# A helical minibinder against a bacterial cytoplasmic protein

The target was a bacterial cytoplasmic protein: MWIGCLEIELYLPGINSLKEKRVILKSIKSKLRAKYNVGVAEIGDNDKWQRAVLGIVGISNDRREINSQLDQILNWLDKEREFDILDYEVKFY

The starting design was a 71-residue minibinder: MTEEERARVERLRERIRKAGERLPDEPDIQELVRDAEEKLTLLEEAGDARAAIKLALKVLFNVERRERERQ

The predicted pose of the binder on its target:
């Protein structure tokens, strides 16, 4: 059994409030859960409402399947216009 | 570029270099790392932090994916 974790740091330049941040992050999490078989959580609130850290986890008997899924997620997130990716990290357990 | 942006690009550049050192017998990876260094230098000289970060993350992803595939 393999657990794949993707940790992503986001910058959200177009928002002016914590309420707007929550709306955008809820939308991102909903879309991720709808498109992929993954768990998603906010795991870090940086000092500003324009920053967020998401944790994304998948489970499989096939490490390559998780690796491919995280690739697809990163590619999808990179195309979104409401935020920029500032950093990410992939870990397997 | 701000100091924060420069520091982030430098951290990503260092991660790329270290990941490449872990794959010394992969000539396509070594070429990718060298090409990335040249392009990142040009983007930093242009002051285009967003493009530099995006390029660095894409390169890092490809190099680290190769490592993960070996494991």
């Amino acid at each position: 059994m393999w657990i794949g974790c993707l940790e992503i740091e986001l910058y959200l330049p177009g928002i002016n409030s914590l309420k707007e941040k929550r709306v955008i992050l809820k939308s991102i999490k909903s879309k991720l859960r709808a498109k992929y078989n993954v768990g998603v959580a906010e795991i870090g609130d940086n000092d500003k409402w324009q920053r967020a850290v998401l944790g994304i986890v998948g489970i499989s008997n096939d490490r390559r399947e998780i690796n491919s899924q995280l690739d697809q997620i990163l590619n999808w997130l990179d195309k979104e216009r409401e935020f920029d990716i500032l950093d990410y990290e992939v870990k397997f357990y | 570029m701000t100091e924060e942006e420069r520091a982030r690009v430098e951290r990503l550049r260092e991660r790329i270099r270290k990941a490449g050192e872990r794959l010394p017998d992969e000539p396509d990876i070594q070429e990718l790392v060298r090409d990335a260094e040249e392009k990142l230098t040009l983007l930093e000289e242009a002051g285009d932090a967003r493009a530099a970060i995006k390029l660095a993350l894409k390169v890092l992803f490809n190099v680290e994916r190769r490592e993960r595939e070996r494991q």

The structures and outcomes described here were computed, and no affinity was measured.

The binder lay with helices 1 and 3 against the target. On helix 1, E4, R8 and R15 formed salt bridges with target strand residues R51, E9 and D87. On helix 3, I53, L57 and F61 covered a hydrophobic stretch spanning target L74, I85, L86 and Y88. Around them, binder R50 paired with target D84, K54 with D78, and both R65 and R68 with D71.

Each variant was built on the template, meaning the best design up to that point, and compared with it. Substitutions always refer to the binder.

## Helix 1 and the target's strands

R8Y replaced an arginine that paired with target E9, lay near the like charge of R51, and rested on L86 while hydrogen bonding to its backbone. The predicted interface was much less stable. No reliable pose emerged, so the tyrosine's contacts were unknown. In this template, it may have been unable to compensate for the lost salt bridge.

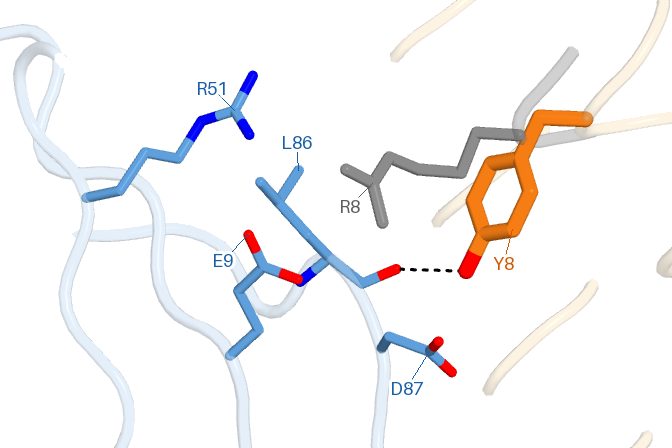
R8Y beside target E9, R51, L86 and D87, with the old side chain in gray, the new one in orange and target residues in blue. The close-ups each come from a single predicted structure, whose polar contacts are dashed; a bond that most other predictions lack is treated as absent in the text.

E4Q and R8S together removed the charges that paired with target R51 and E9. The modelled complex was looser than with the template. Q4 only grazed R51, and S8 made no lasting contact. Helix 1 had given up two salt bridges and some packing for almost nothing, although each substitution's share was unclear.

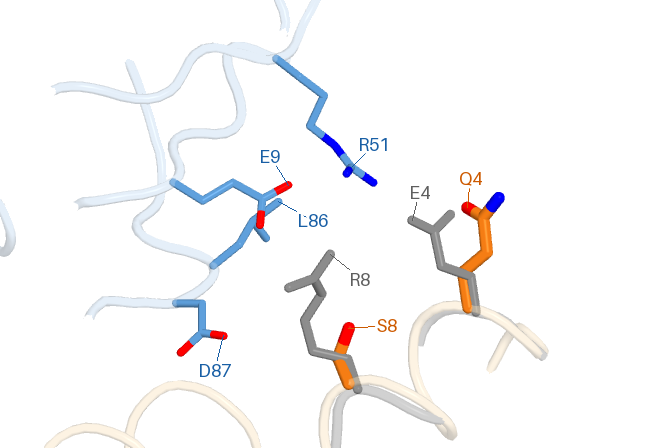
R8S and E4Q near target E9, R51, L86 and D87.

## Helix 3 along the hydrophobic stretch and target helices

I53F and K58Y put aromatic rings in place of an isoleucine resting on target L86 and a lysine with no persistent contact. For predicted binding, the pair was detrimental. The binder could not be placed with confidence. Crowding at L86 was one possible cause, and loss of the lysine another.

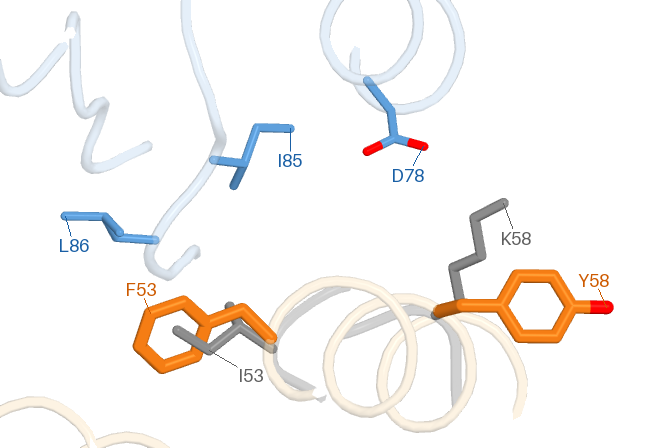
I53F and K58Y near target D78, I85 and L86.

R68Q shortened an arginine that paired with target D71, hydrogen bonded to N67 and lay against N67, V90 and F92. This sequence was expected to bind more loosely, and its pose was uncertain. Glutamine can still form hydrogen bonds, but it probably lacked the reach and charge to serve all those partners.

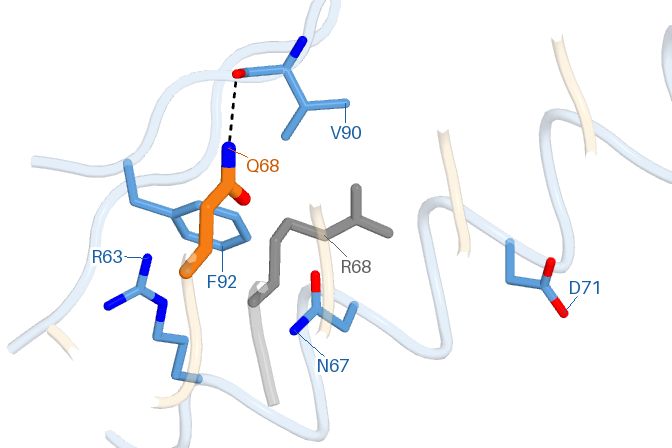
R68Q among target R63, N67, D71, V90 and F92.

R15E and F61M changed both binding helices. R15 had paired with target D87 and hydrogen bonded to the Y88 backbone, while F61 had packed against D71, L74 and Y88, with a backbone hydrogen bond to Y88. The computed interface was far less stable, and no dependable pose was found. A glutamate facing D87 would be expected to repel it, though the methionine may also have contributed.

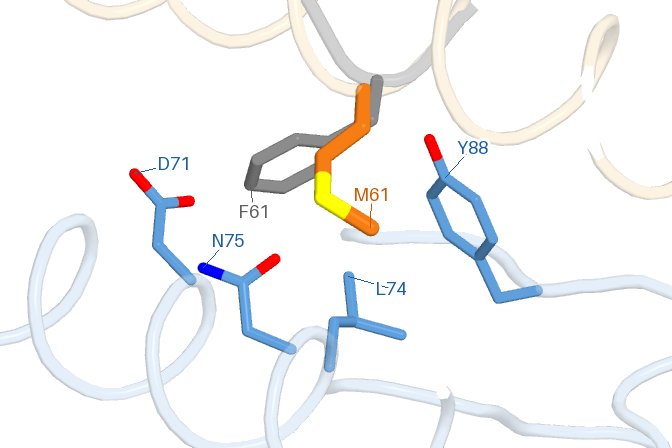
F61M, laid onto the template's pose, with target D71, L74, N75 and Y88.

R65Y replaced an arginine whose one contact was a salt bridge with target D71. The predicted complex was tighter, and this variant became the template. Y65 packed against N67 and D71, suggesting that a broad ring suited this helix surface better than another charge. Nearby, binder L60 gained packing and a backbone hydrogen bond with target Y88, and binder E64 also hydrogen bonded to Y88. Binder R50 stopped packing against D84.

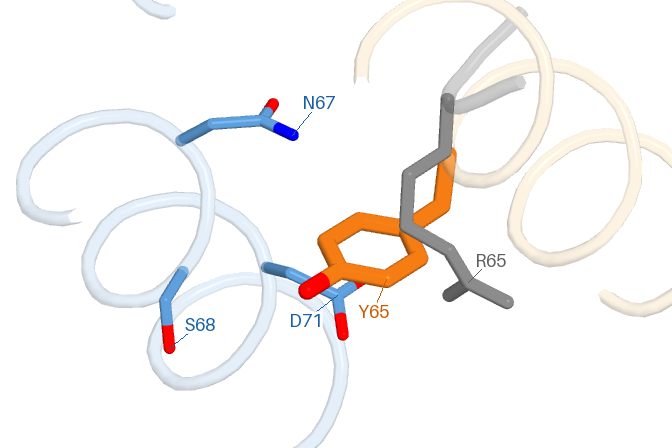
R65Y beside target N67, S68 and D71.

E64D shortened the glutamate that now hydrogen bonded to target Y88. For predicted binding it was neutral, and the template kept E64. D64 made the same hydrogen bond, so either length of acidic side chain apparently sufficed.

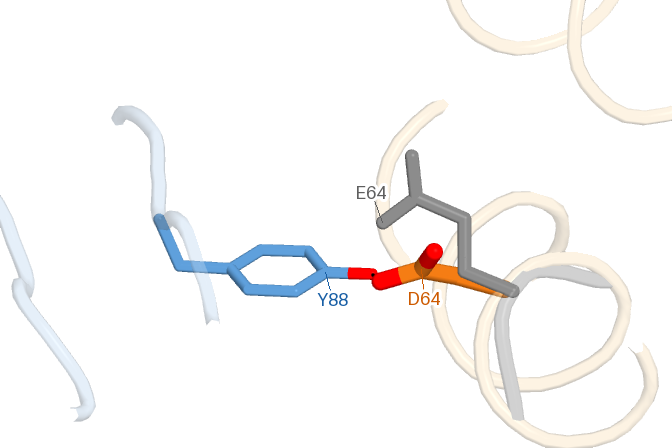
E64D beside target Y88.

## The flanks of the site

R8Y and E64D were next combined. In this template, R8 paired with target E9 and packed on L86, close to R51, while E64 bonded to Y88. The sequence was predicted to bind more loosely. D64 kept its bond, and Y8 hydrogen bonded to the L86 backbone but no longer engaged E9. Binder E4 also lost its salt bridge with R51, and binder R15 its bond to the Y88 backbone. Since E64D alone had been neutral, the tyrosine probably unsettled helix 1 here.

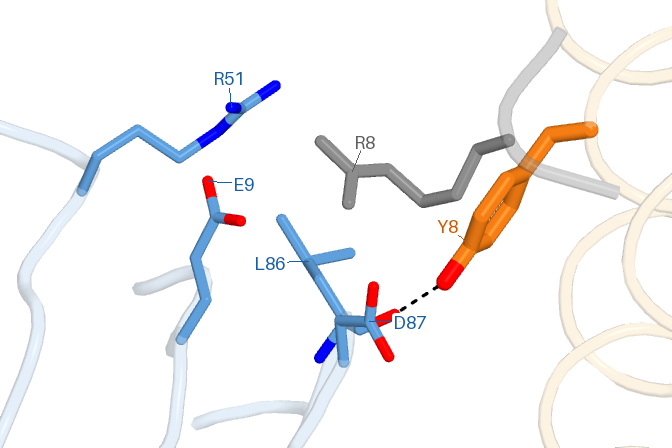
R8Y with target E9, R51, L86 and D87.

E4I put a hydrophobic side chain in place of the glutamate paired with target R51. The modelled interface was less stable. I4 found no regular partner, suggesting that the value of this position lay in its negative charge.

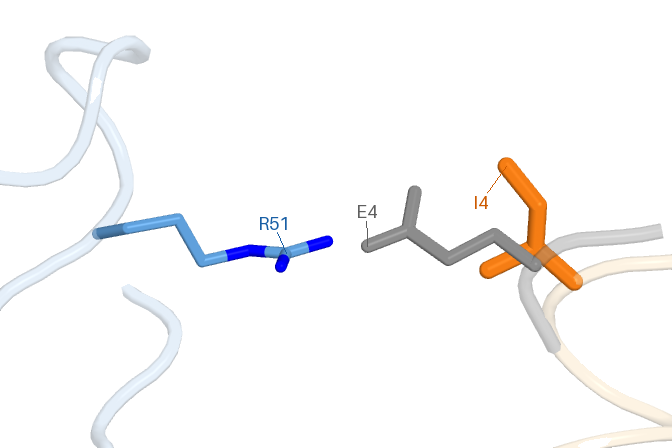
E4I near target R51.

K58F replaced a lysine that only brushed target D78. The complex was predicted to be much looser than with the template. F58 made no sustained contact, and so small a change in contacts did not explain so large a drop.

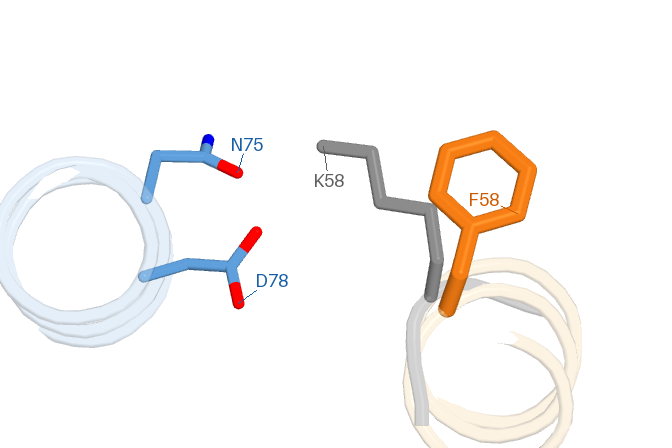
K58F near target N75 and D78.

## Helices 1 and 3 around target residues 86 to 88

L12A trimmed a leucine that scarcely reached target L86 and D87, while F61R replaced the ring then packed against L74, D78 and Y88. For predicted binding, the pair was beneficial, and both substitutions entered the template. R61 paired with D71, packed on L74 and N75, and made a backbone hydrogen bond with Y88. A12 had no stable contact, but binder R11 gained a salt bridge with target D87 and binder L57 gained packing there. Binder L60 lost its backbone bond with Y88. The smaller alanine may have let helix 1 settle differently, but neither substitution was tested alone.

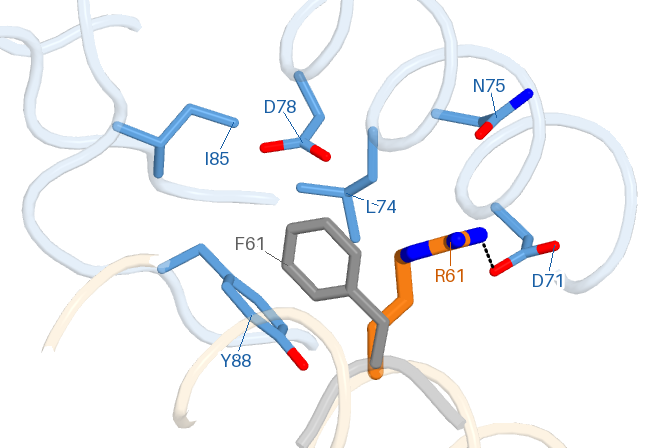
F61R among target D71, L74, N75, D78, I85 and Y88.

R15Y and L57R changed two residues facing the same target strand. R15 had bound D87 and the Y88 backbone, and L57 had packed along I85, L86, D87 and Y88. The sequence was expected to bind far more loosely and had no convincing pose. Removing a salt bridge and pushing a charge into the hydrophobic center could each have been costly.

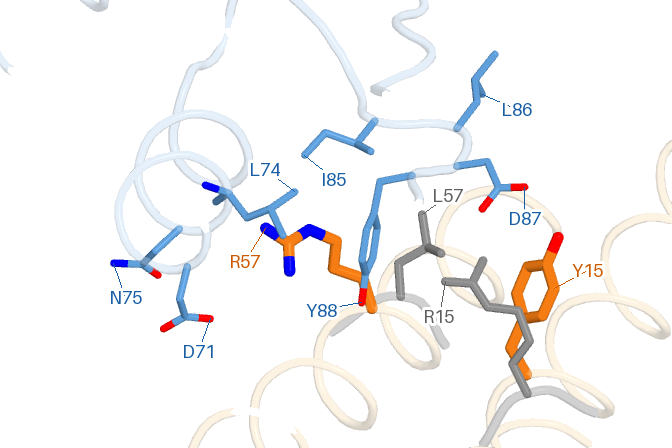
L57R and R15Y, laid onto the template's pose, with target L74, I85, L86, D87 and Y88.

R8Y and R61E removed two arginines. R8 had paired with target E9 and packed on L86, near R51. R61 had paired with D71, packed on L74 and N75, and made a backbone bond with Y88. The predicted interface was more stable, and both substitutions were carried forward.

Y8 now hydrogen bonded to target E9 and R51 and packed on E9, L86 and D87, without placing a positive charge beside R51. E61 packed on D71, L74 and Y88, kept the backbone bond and added another hydrogen bond to Y88, despite the like charge of D71. Tyrosine at position 8 had fared poorly twice, so its effect apparently depended on its surroundings, perhaps on room left by L12A. The gain could not be assigned to either substitution alone.

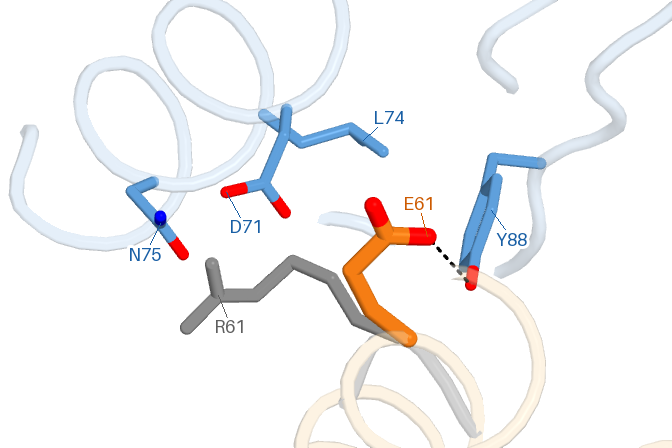
R61E with target D71, L74, N75 and Y88.

## Helix 3 and the edges of the interface

K58F was tried on the new template, where the lysine had no persistent target contact. The computed complex was much looser, this time without a reliable pose. Again, contacts offered no explanation. The lysine may have supported the binder's own helix or provided favorable charge near an acidic surface.

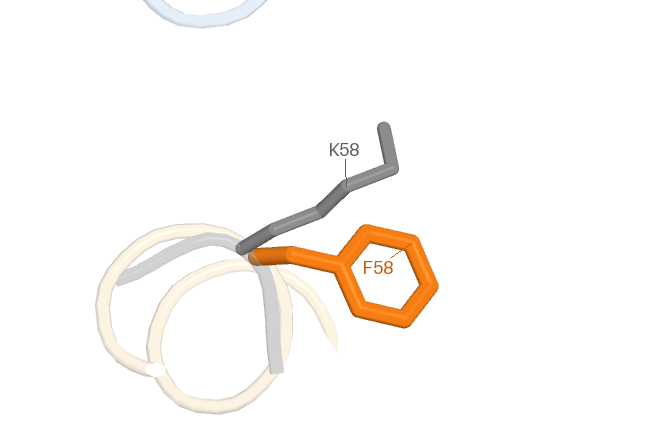
K58F laid onto the template's pose, with no target residue close enough to be drawn.

E4K reversed the charge paired with target R51, while E61W replaced the glutamate that packed on D71, L74 and Y88 and bonded to Y88. For predicted binding, the pair was strongly detrimental. K4 sat near the positive charges of target K48 and R51. W61 hydrogen bonded to D71, packed on L74, N75, D78 and Y88, and kept the backbone bond with Y88, but binder K54 lost its bond to the D78 backbone. Repulsion at position 4 fitted the earlier results there, though the bulky tryptophan may have added to the cost.

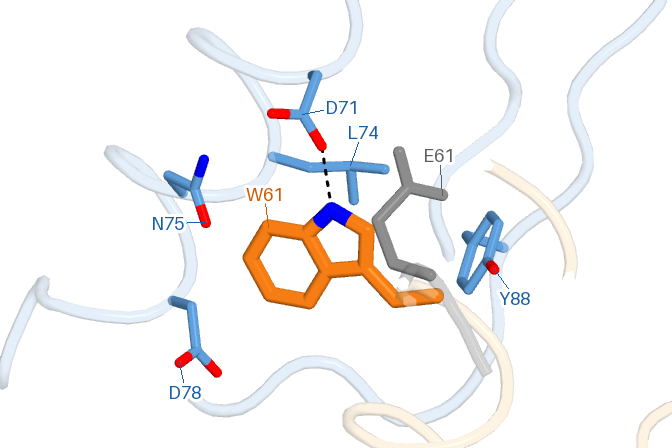
E61W among target D71, L74, N75, D78 and Y88.

R68G and E69Q altered the end of helix 3. Both old residues had hydrogen bonded to target N67, and R68 had also packed on N67 and V90 and made a backbone bond with R63. The sequence was predicted to bind far more loosely, with no well-defined pose. Glycine removes the side chain and tends to weaken helices, making R68G a plausible cause, although E69Q was never isolated.

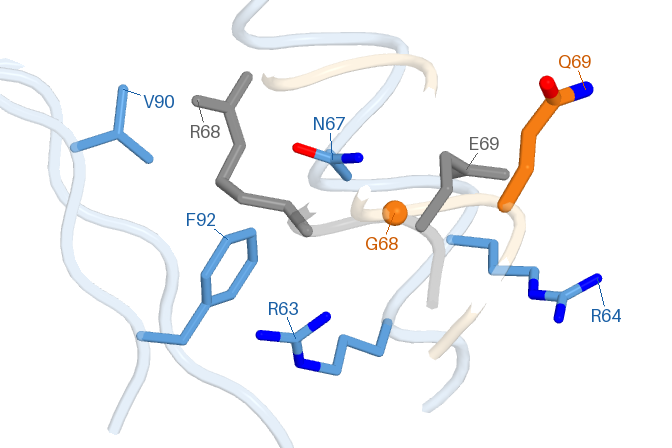
R68G and E69Q, laid onto the template's pose, with target R63, R64, N67, V90 and F92.

E61R and Y65R restored two earlier arginines. E61 had engaged target D71, L74 and Y88, and Y65 had packed on N67 and D71. The modelled interface was much less stable. R65 packed on and paired with D71, while R61 paired with D78, hydrogen bonded to N75, packed on L74, D78 and Y88, and kept the backbone bond with Y88. Binder E64 gained a bond to Y88, but binder E69 lost its bond to N67. R61 had been part of an earlier gain, so reversing R65Y and losing contact with N67 was the likelier cause. New salt bridges evidently did not guarantee a better prediction.

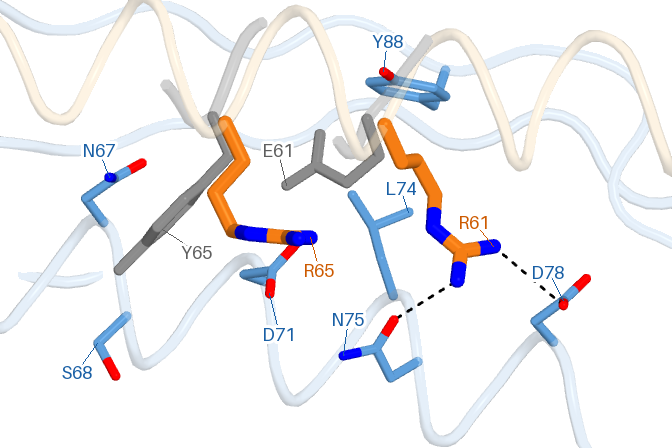
E61R and Y65R with target N67, D71, L74, N75, D78 and Y88.

## The resulting complex

The best design carried R8Y, L12A, F61E and R65Y: MTEEERAYVERARERIRKAGERLPDEPDIQELVRDAEEKLTLLEEAGDARAAIKLALKVLENVEYRERERQ

Its interface was modelled with confidence, and it was predicted to bind far better than the starting design.

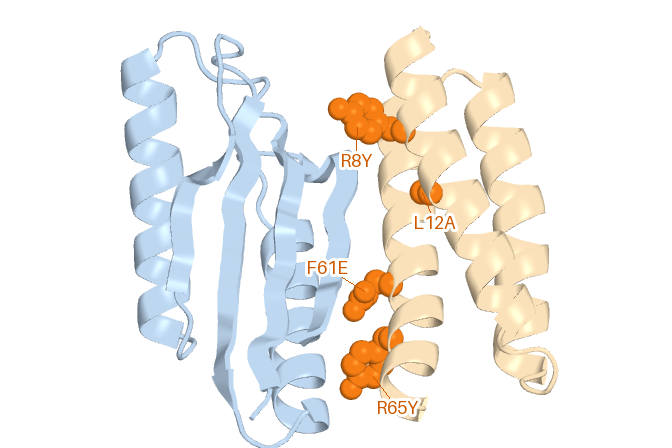
The final complex, with the target in pale blue, the binder in pale orange and side chains that differ from the start as orange spheres.

## What the target wanted from a binder

The predictions favored a hydrophobic center, with binder I53, L57 and L60 covering target I85, L86 and Y88, surrounded by matched charges. Binder E4 faced target R51, R11 and R15 faced D87, R50 faced D84, and K54 faced D78. Several of these positions were never varied, or were varied only in pairs.

Along the target's helix, the predictions favored tyrosine at binder position 65 and a long arginine at 68, both against N67. Position 61 accommodated phenylalanine, arginine or glutamate in successive templates, each packing on target L74, so contact seemed to matter more than a particular charge. Position 64 accepted either acid. Tyrosine at position 8 was favored only alongside A12 and E61, where it bridged target E9 and R51.

The predictions disfavored removing the acid at binder position 4, shortening R68 and placing an aromatic ring at 58, even though K58 hardly met the target. Paired variants that replaced R15, enlarged I53 or put a charge at 57 also fared poorly.